# A minibinder against the N-terminal domain of DsbD

The binder covered a surface of strands and loops on the N-terminal domain of a Pseudomonadota thiol:disulfide interchange protein, DsbD. The surface mixed aromatic and aliphatic side chains with an exposed proline and lysine.

Target sequence: MDAHSQFNDKDVILKAEEAFALSGFHSENIIKVTWQIAPNHYLYKNSIKVFVNNSLIEHEFISLLNEEIIVDEFFGKSVVLKNTVALQAISSNDNLSNSVIKIAYQGCAEGKYCYPKQLKTI

Starting binder: MSYFEKFILKQLKKFPEEEREKVLDLLKKFPKYKFDINNYLADLIAEGVSPKEIVEKAIEEVEKKEQ

Modelled complex:
Amino acid sequence: MDAHSQFNDKDVILKAEEAFALSGFHSENIIKVTWQIAPNHYLYKNSIKVFVNNSLIEHEFISLLNEEIIVDEFFGKSVVLKNTVALQAISSNDNLSNSVIKIAYQGCAEGKYCYPKQLKTI
Amino acid sequence: MSYFEKFILKQLKKFPEEEREKVLDLLKKFPKYKFDINNYLADLIAEGVSPKEIVEKAIEEVEKKEQ
């Protein structure tokens, strides 16, 4: 293993799964998703989407949100979420056991860099 | 390879090689649109669009933004 005196990339980056630790499960027609967001990181509220078998479905937040308004060069004035976020989505499909459920979300390390949009299957 | 490019390659793991190479070429040619390209890919993948159609649409959208 090579000695590490200097990295070419100046960013010491938490992996997305570490920065936005997602836990999700589903039972019957109900999907629940929770993020634990690392310190000095945030998710764009409007980036959060739930897909069931490639169809976007509505979701509702079921936790008290730590919301802030930021302005950045990517999305302008935006509402972002910090700390813990929990949501629920209710599918018109009565049984999700054979369904493909995907969660989209995007976030940043505050003042440093933004992550690619994440797409996680739960 | 940058962290962003590594992530994109992981996201495209199930794409045929030809389609993956086209996305990498697009990122190299238009680095300023990397977030737009990634967001577009993620949405179309989530919607179940085929790899070939995804790449075609991504190229169209980036070229339109250049005009």

Binder helix 1 lay against target P116 to Q118, while helix 3 ran from target F74 and C114, past K117, to L119 and F51. Each design made one mutation in the template, meaning the best binder up to that point. All structures and outcomes were computed, and none was checked by experiment.

## The two ends of helix 3

I45Y replaced a helix 3 isoleucine that rested on target L119. The mutation was predicted to be tolerated, with no real gain, and was not kept. The tyrosine only grazed target N54, K102 and L119, while binder Y3 picked up target Y115. The larger ring apparently found no snug site.

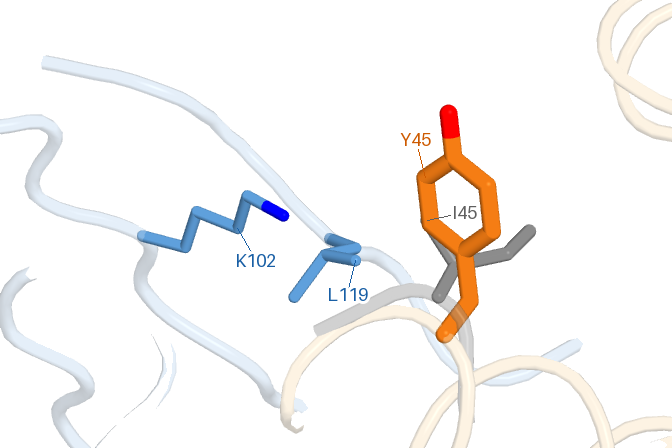
I45Y near target K102 and L119, with the old side chain gray, the new one orange and target residues blue. Each close-up shows one of several predicted models, with close polar atoms joined by dashes; the text goes by what most predictions agree on, which may be fewer bonds.

E47K reversed the charge of a glutamate lying against target F51. Computed binding went down, and no reliable pose emerged. A positive charge may have been a poor match for a nonpolar ring on a face already carrying lysines.

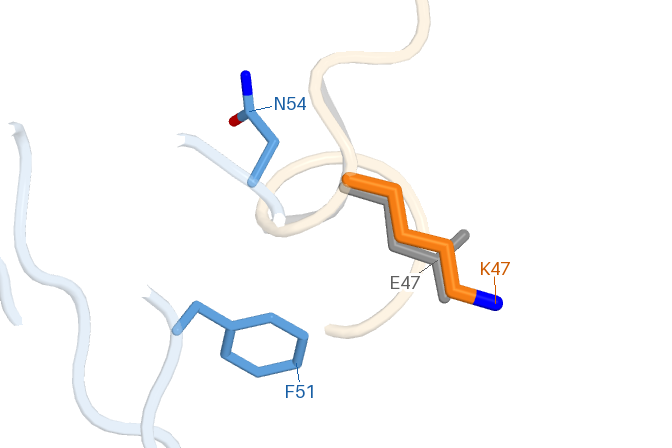
E47K overlaid on the template's pose, with target F51 and N54.

At the other end of the helix, F35L shrank a phenylalanine that contacted target F74 and C114. The design scored level with the template, which stayed in place. Leucine kept both contacts, suggesting that this hydrophobic site did not require a ring.

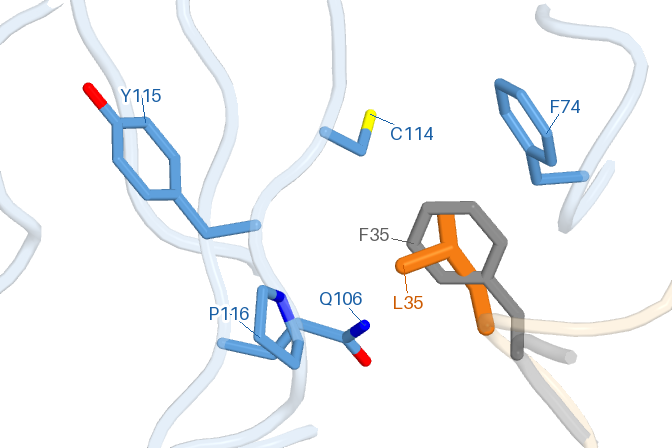
F35L with target F74, Q106, C114, Y115 and P116.

## Helix 1 and the middle of helix 3

Y3R changed a helix 1 tyrosine with no consistent target contact. The result was a predicted loss, and the binder could not be placed with confidence. The old contacts did not explain this, although a charged side chain may have suited the nearby hydrophobic target residues poorly.

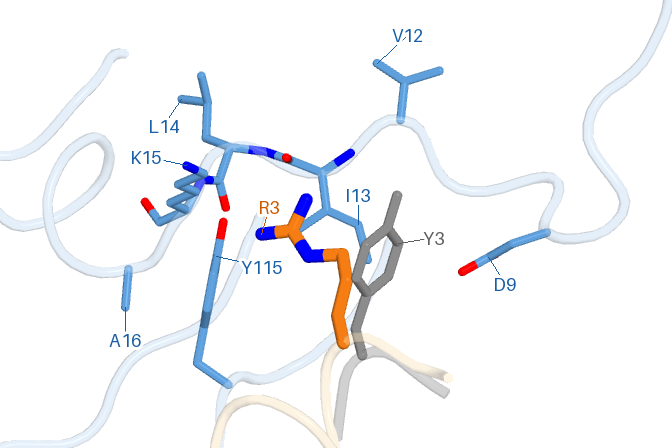
Y3R overlaid on the template's pose, with target residues including V12, A16 and Y115.

D43S removed the helix 3 carboxylate that formed a salt bridge with target K117. It was predicted to be severely damaging and left no dependable pose. Short, neutral serine could not supply the charge pair, which probably helped to anchor the helix.

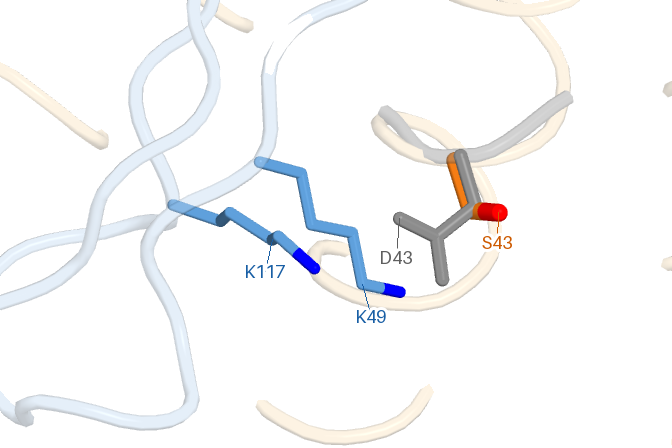
D43S overlaid on the template's pose, with target K49 and K117.

A42V enlarged the neighboring alanine, which sat against target K117. Computed binding went up, and this design became the template. Valine kept K117 and also reached target L119, though binder N38 lost its hydrogen bond to the K117 backbone. The added methyl groups likely filled space between the lysine's aliphatic stem and the leucine.

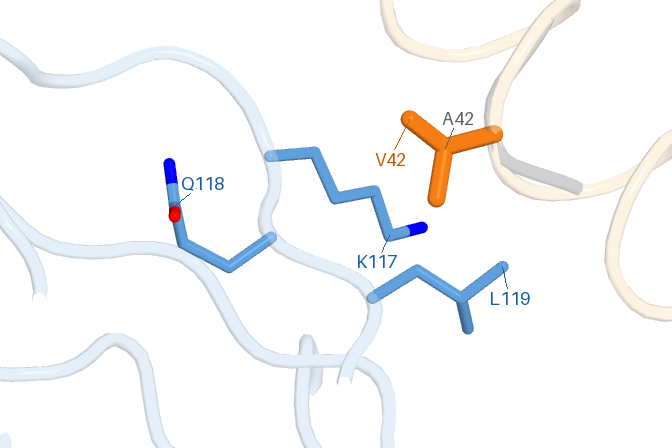
A42V with target K117, Q118 and L119.

## Position 35 and the binder's scaffold

F35I put a beta-branched residue in place of the ring contacting target F74 and C114. It scored below the template. Isoleucine merely brushed target F74 and Q106 and lost C114. Since leucine had been tolerated, shape was the likely problem, with branching close to the backbone limiting its reach.

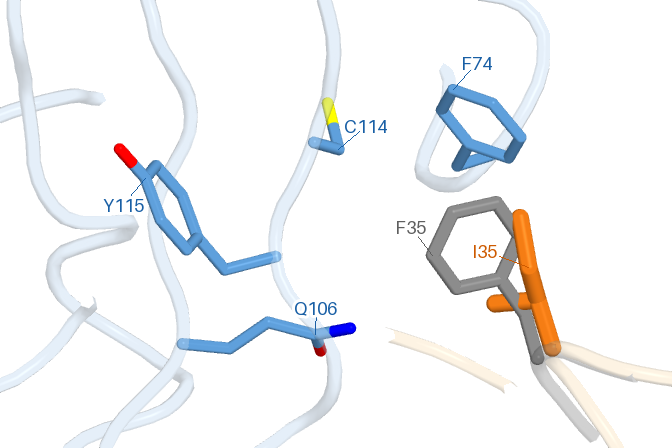
F35I with target F74, Q106, C114 and Y115.

Q11L replaced a helix 1 glutamine that had no lasting contact with the target. The mutation was predicted to be advantageous and joined A42V in the template. Leucine also stayed clear of the target, but binder F7 gained packing against target K117, and binder N38 recovered its hydrogen bond to that residue's backbone. The effect was probably indirect, perhaps through firmer packing between the binder's helices.

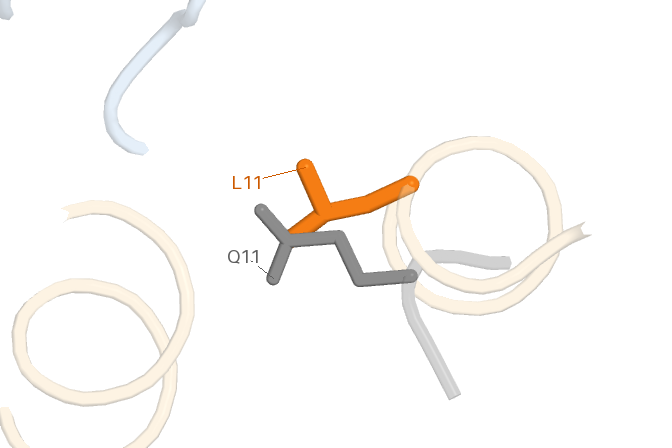
Q11L, with no target residue close enough to draw.

D36A trimmed a helix 3 aspartate that did not engage the target. Predicted binding fell. Alanine made no contact either, and binder Y3 gained a hydrogen bond to the backbone of target A16. These contacts did not account for the loss.

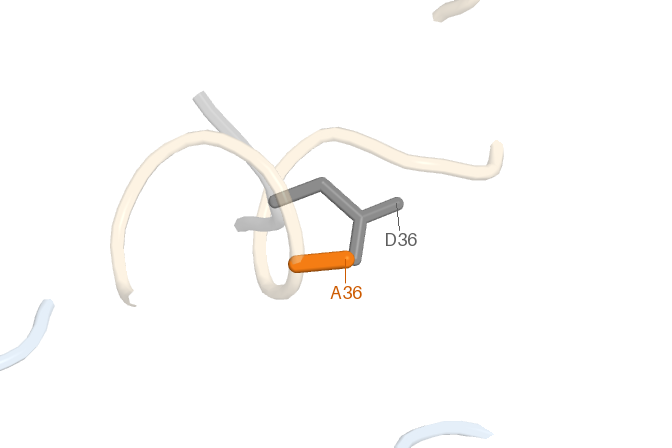
D36A, with no target residue close enough to draw.

A58I added bulk in helix 4, at an alanine away from the interface. A large predicted loss followed, with no trustworthy pose. Isoleucine may have crowded the binder's core and disturbed the helices facing the target.

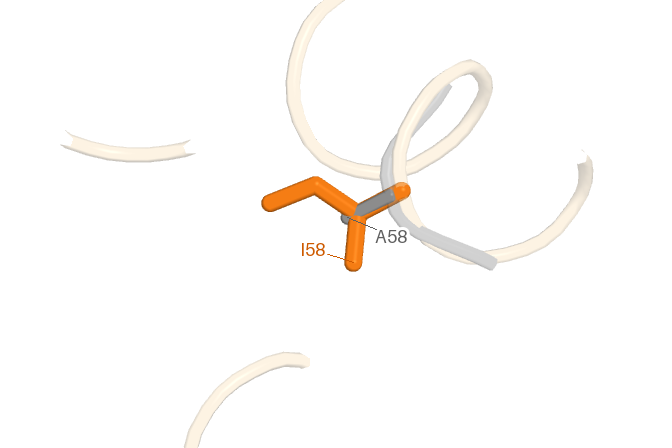
A58I overlaid on the template's pose, with no target residue close enough to draw.

## The charge at position 43

D43E lengthened by one methylene the aspartate that, in this template, formed salt bridges with target K49 and K117. The design scored far below the template. The binder took a different pose, in which glutamate lay on target P116 and hydrogen-bonded to Q118, without either salt bridge. Together with D43S, this suggested that the site needed both the negative charge and the exact reach of aspartate.

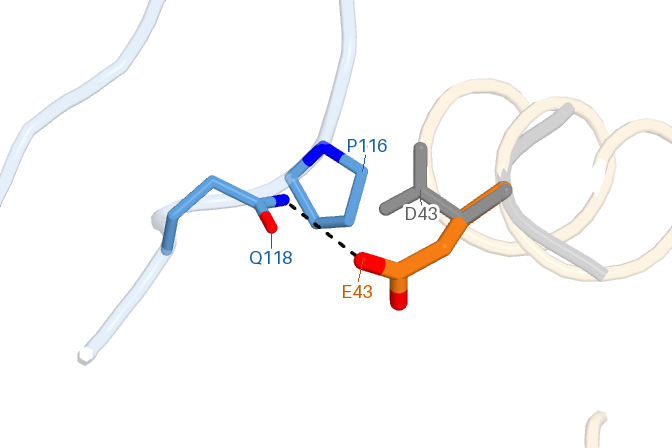
D43E with target P116 and Q118, the old binder overlaid on the new pose.

## Around the starts of helices 1 and 3

Y33R replaced a tyrosine in the loop before helix 3 that had no stable target contact. Computed binding dropped sharply. Arginine made none either, but binder N38 lost both its packing and its backbone hydrogen bond with target K117, while binder Y3 settled against target K15, A16 and Y115. The tyrosine may have braced the loop that positioned helix 3.

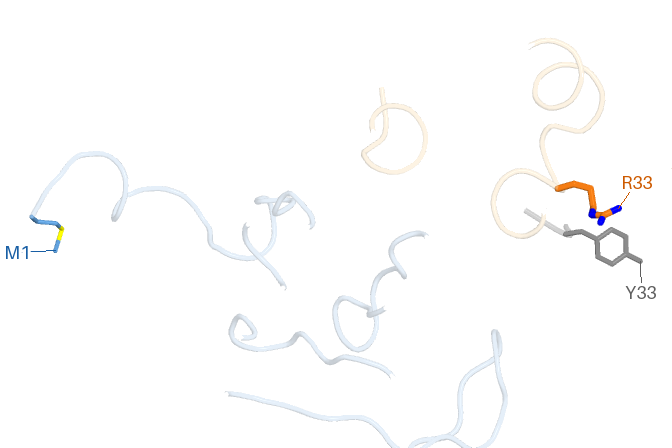
Y33R with target M1.

K34Y changed the next residue, a helix 3 lysine that was also free of persistent target contacts. This was predicted to be highly damaging. The tyrosine skimmed target P116 and binder N39 gained a hydrogen bond to target Q106, but binder N38 again lost both interactions with target K117. The ring may have nudged the helix out of position.

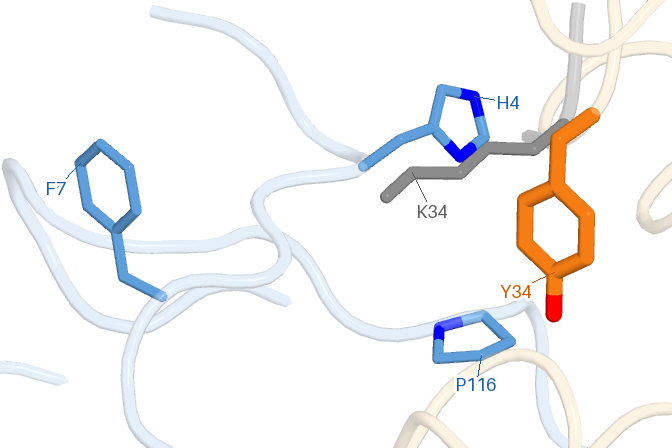
K34Y with target H4, F7 and P116.

S2D added a charge just before helix 1, where serine had no regular target partner. Computed binding was essentially unchanged, and the mutation was not adopted. Aspartate found no partner either, consistent with an exposed position.

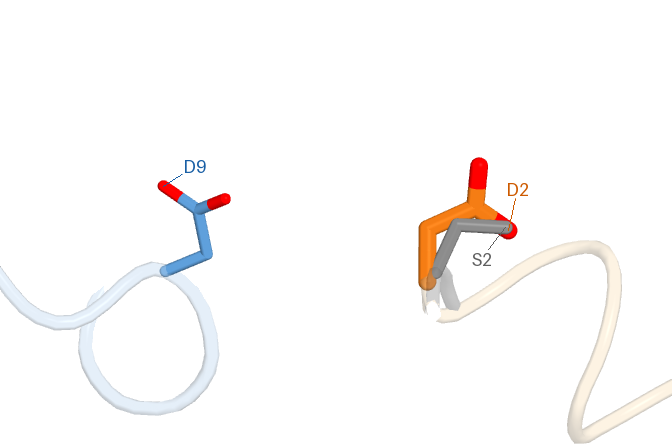
S2D with target D9.

F35W enlarged the phenylalanine that by then touched target F74, C114 and P116. The outcome was a predicted loss. Tryptophan retained F74 and C114 but exchanged P116 for Y115. Across the substitutions here, the site seemed to accept a medium-sized hydrophobe, but neither early branching nor a double ring.

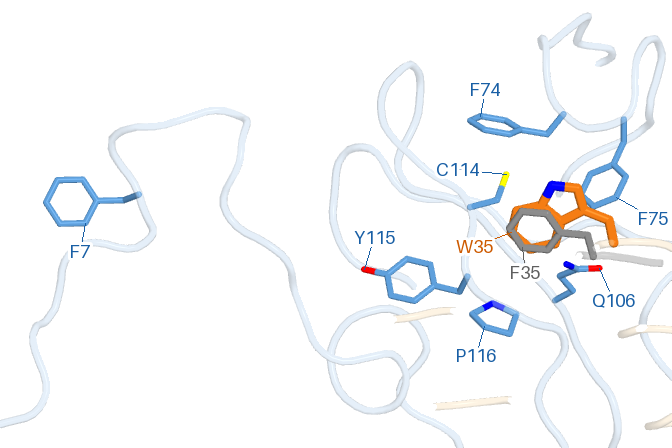
F35W with target residues including F74, C114, Y115 and P116.

K32R swapped one basic residue for another in the loop before helix 3, where lysine made no sustained target contact. It was predicted to be tolerated, and the template stayed as it was. Arginine likewise engaged nothing, so preserving the charge probably changed little.

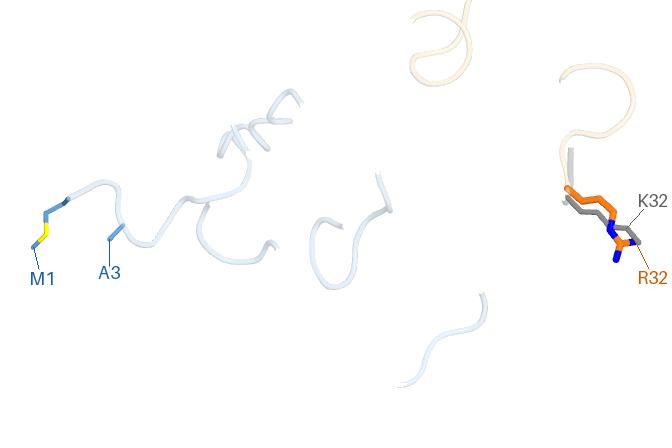
K32R with target M1 and A3.

## The F51 and P116 sites and the loop after helix 3

E47I replaced the glutamate that, in this template, only lightly touched target F51 and N54. A predicted gain resulted, and the mutation was carried forward with A42V and Q11L. Isoleucine packed against F51, and the backbone of binder I45 gained a hydrogen bond to target K102, although binder D43 lost its salt bridge to target K49. A nonpolar side chain probably suited the ring better than either glutamate or lysine.

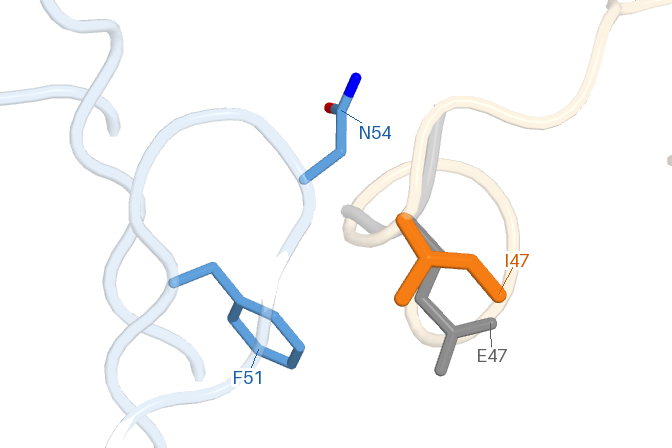
E47I with target F51 and N54.

F4L shortened a helix 1 phenylalanine resting on target P116. Computed binding went down steeply. Leucine still touched the proline, but binder F7 and N38 both lost their packing on target K117. Aromatic rings stack well on proline, and this one may also have held the neighboring contacts in place.

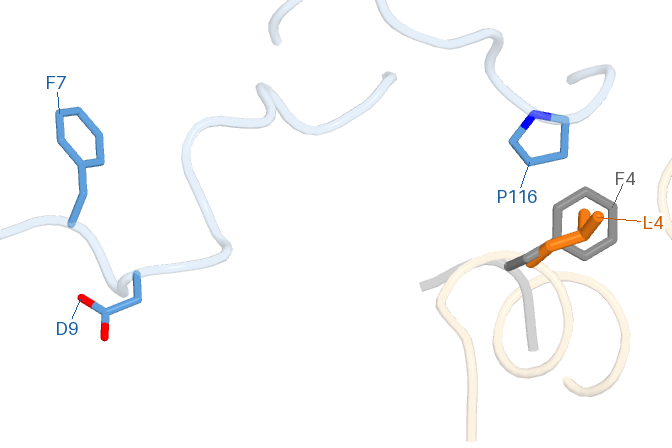
F4L with target F7, D9 and P116.

V49K put a charge in the binder's loop after helix 3, where valine had no steady contact with the target. It scored below the template. The lysine made no contact, and binder F7 lost its packing on target K117. The valine may have supported the fold, but the contacts left the cause uncertain.

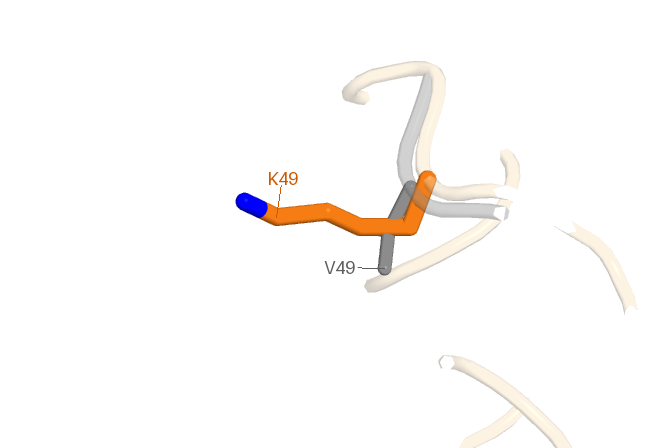
V49K, with no target residue close enough to draw.

## The complex as a whole

The best design was Q11L+A42V+E47I. It scored far above the starting binder and had a confidently predicted interface.

Final binder: MSYFEKFILKLLKKFPEEEREKVLDLLKKFPKYKFDINNYLVDLIAIGVSPKEIVEKAIEEVEKKEQ

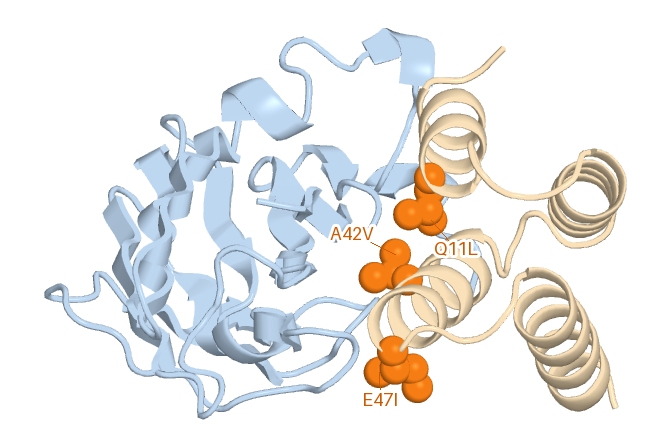
The final complex, with the target pale blue, the binder pale orange and the side chains that differ from the start as orange spheres.

## What the target wants

The predictions favored a binder organized around target P116 and K117. Binder Y3, F4 and F7 surrounded the proline with aromatic rings, and replacing Y3 with arginine or F4 with leucine was disfavored. Target K117 was best met by aspartate at binder position 43, with N38 hydrogen-bonding to its backbone and valine at 42 spanning it and target L119.

At the edges, the predictions favored well-fitted hydrophobes: phenylalanine or leucine at binder position 35 against target C114, and I45, A46 and I47 over target L119 and F51. Behind the interface, they favored leucine at binder position 11 and retaining Y33, K34, D36, V49 and the small A58. They argued against altering the charge or length of D43, putting lysine at 47, using isoleucine or tryptophan at 35, or assuming that a residue without target contacts was free to change.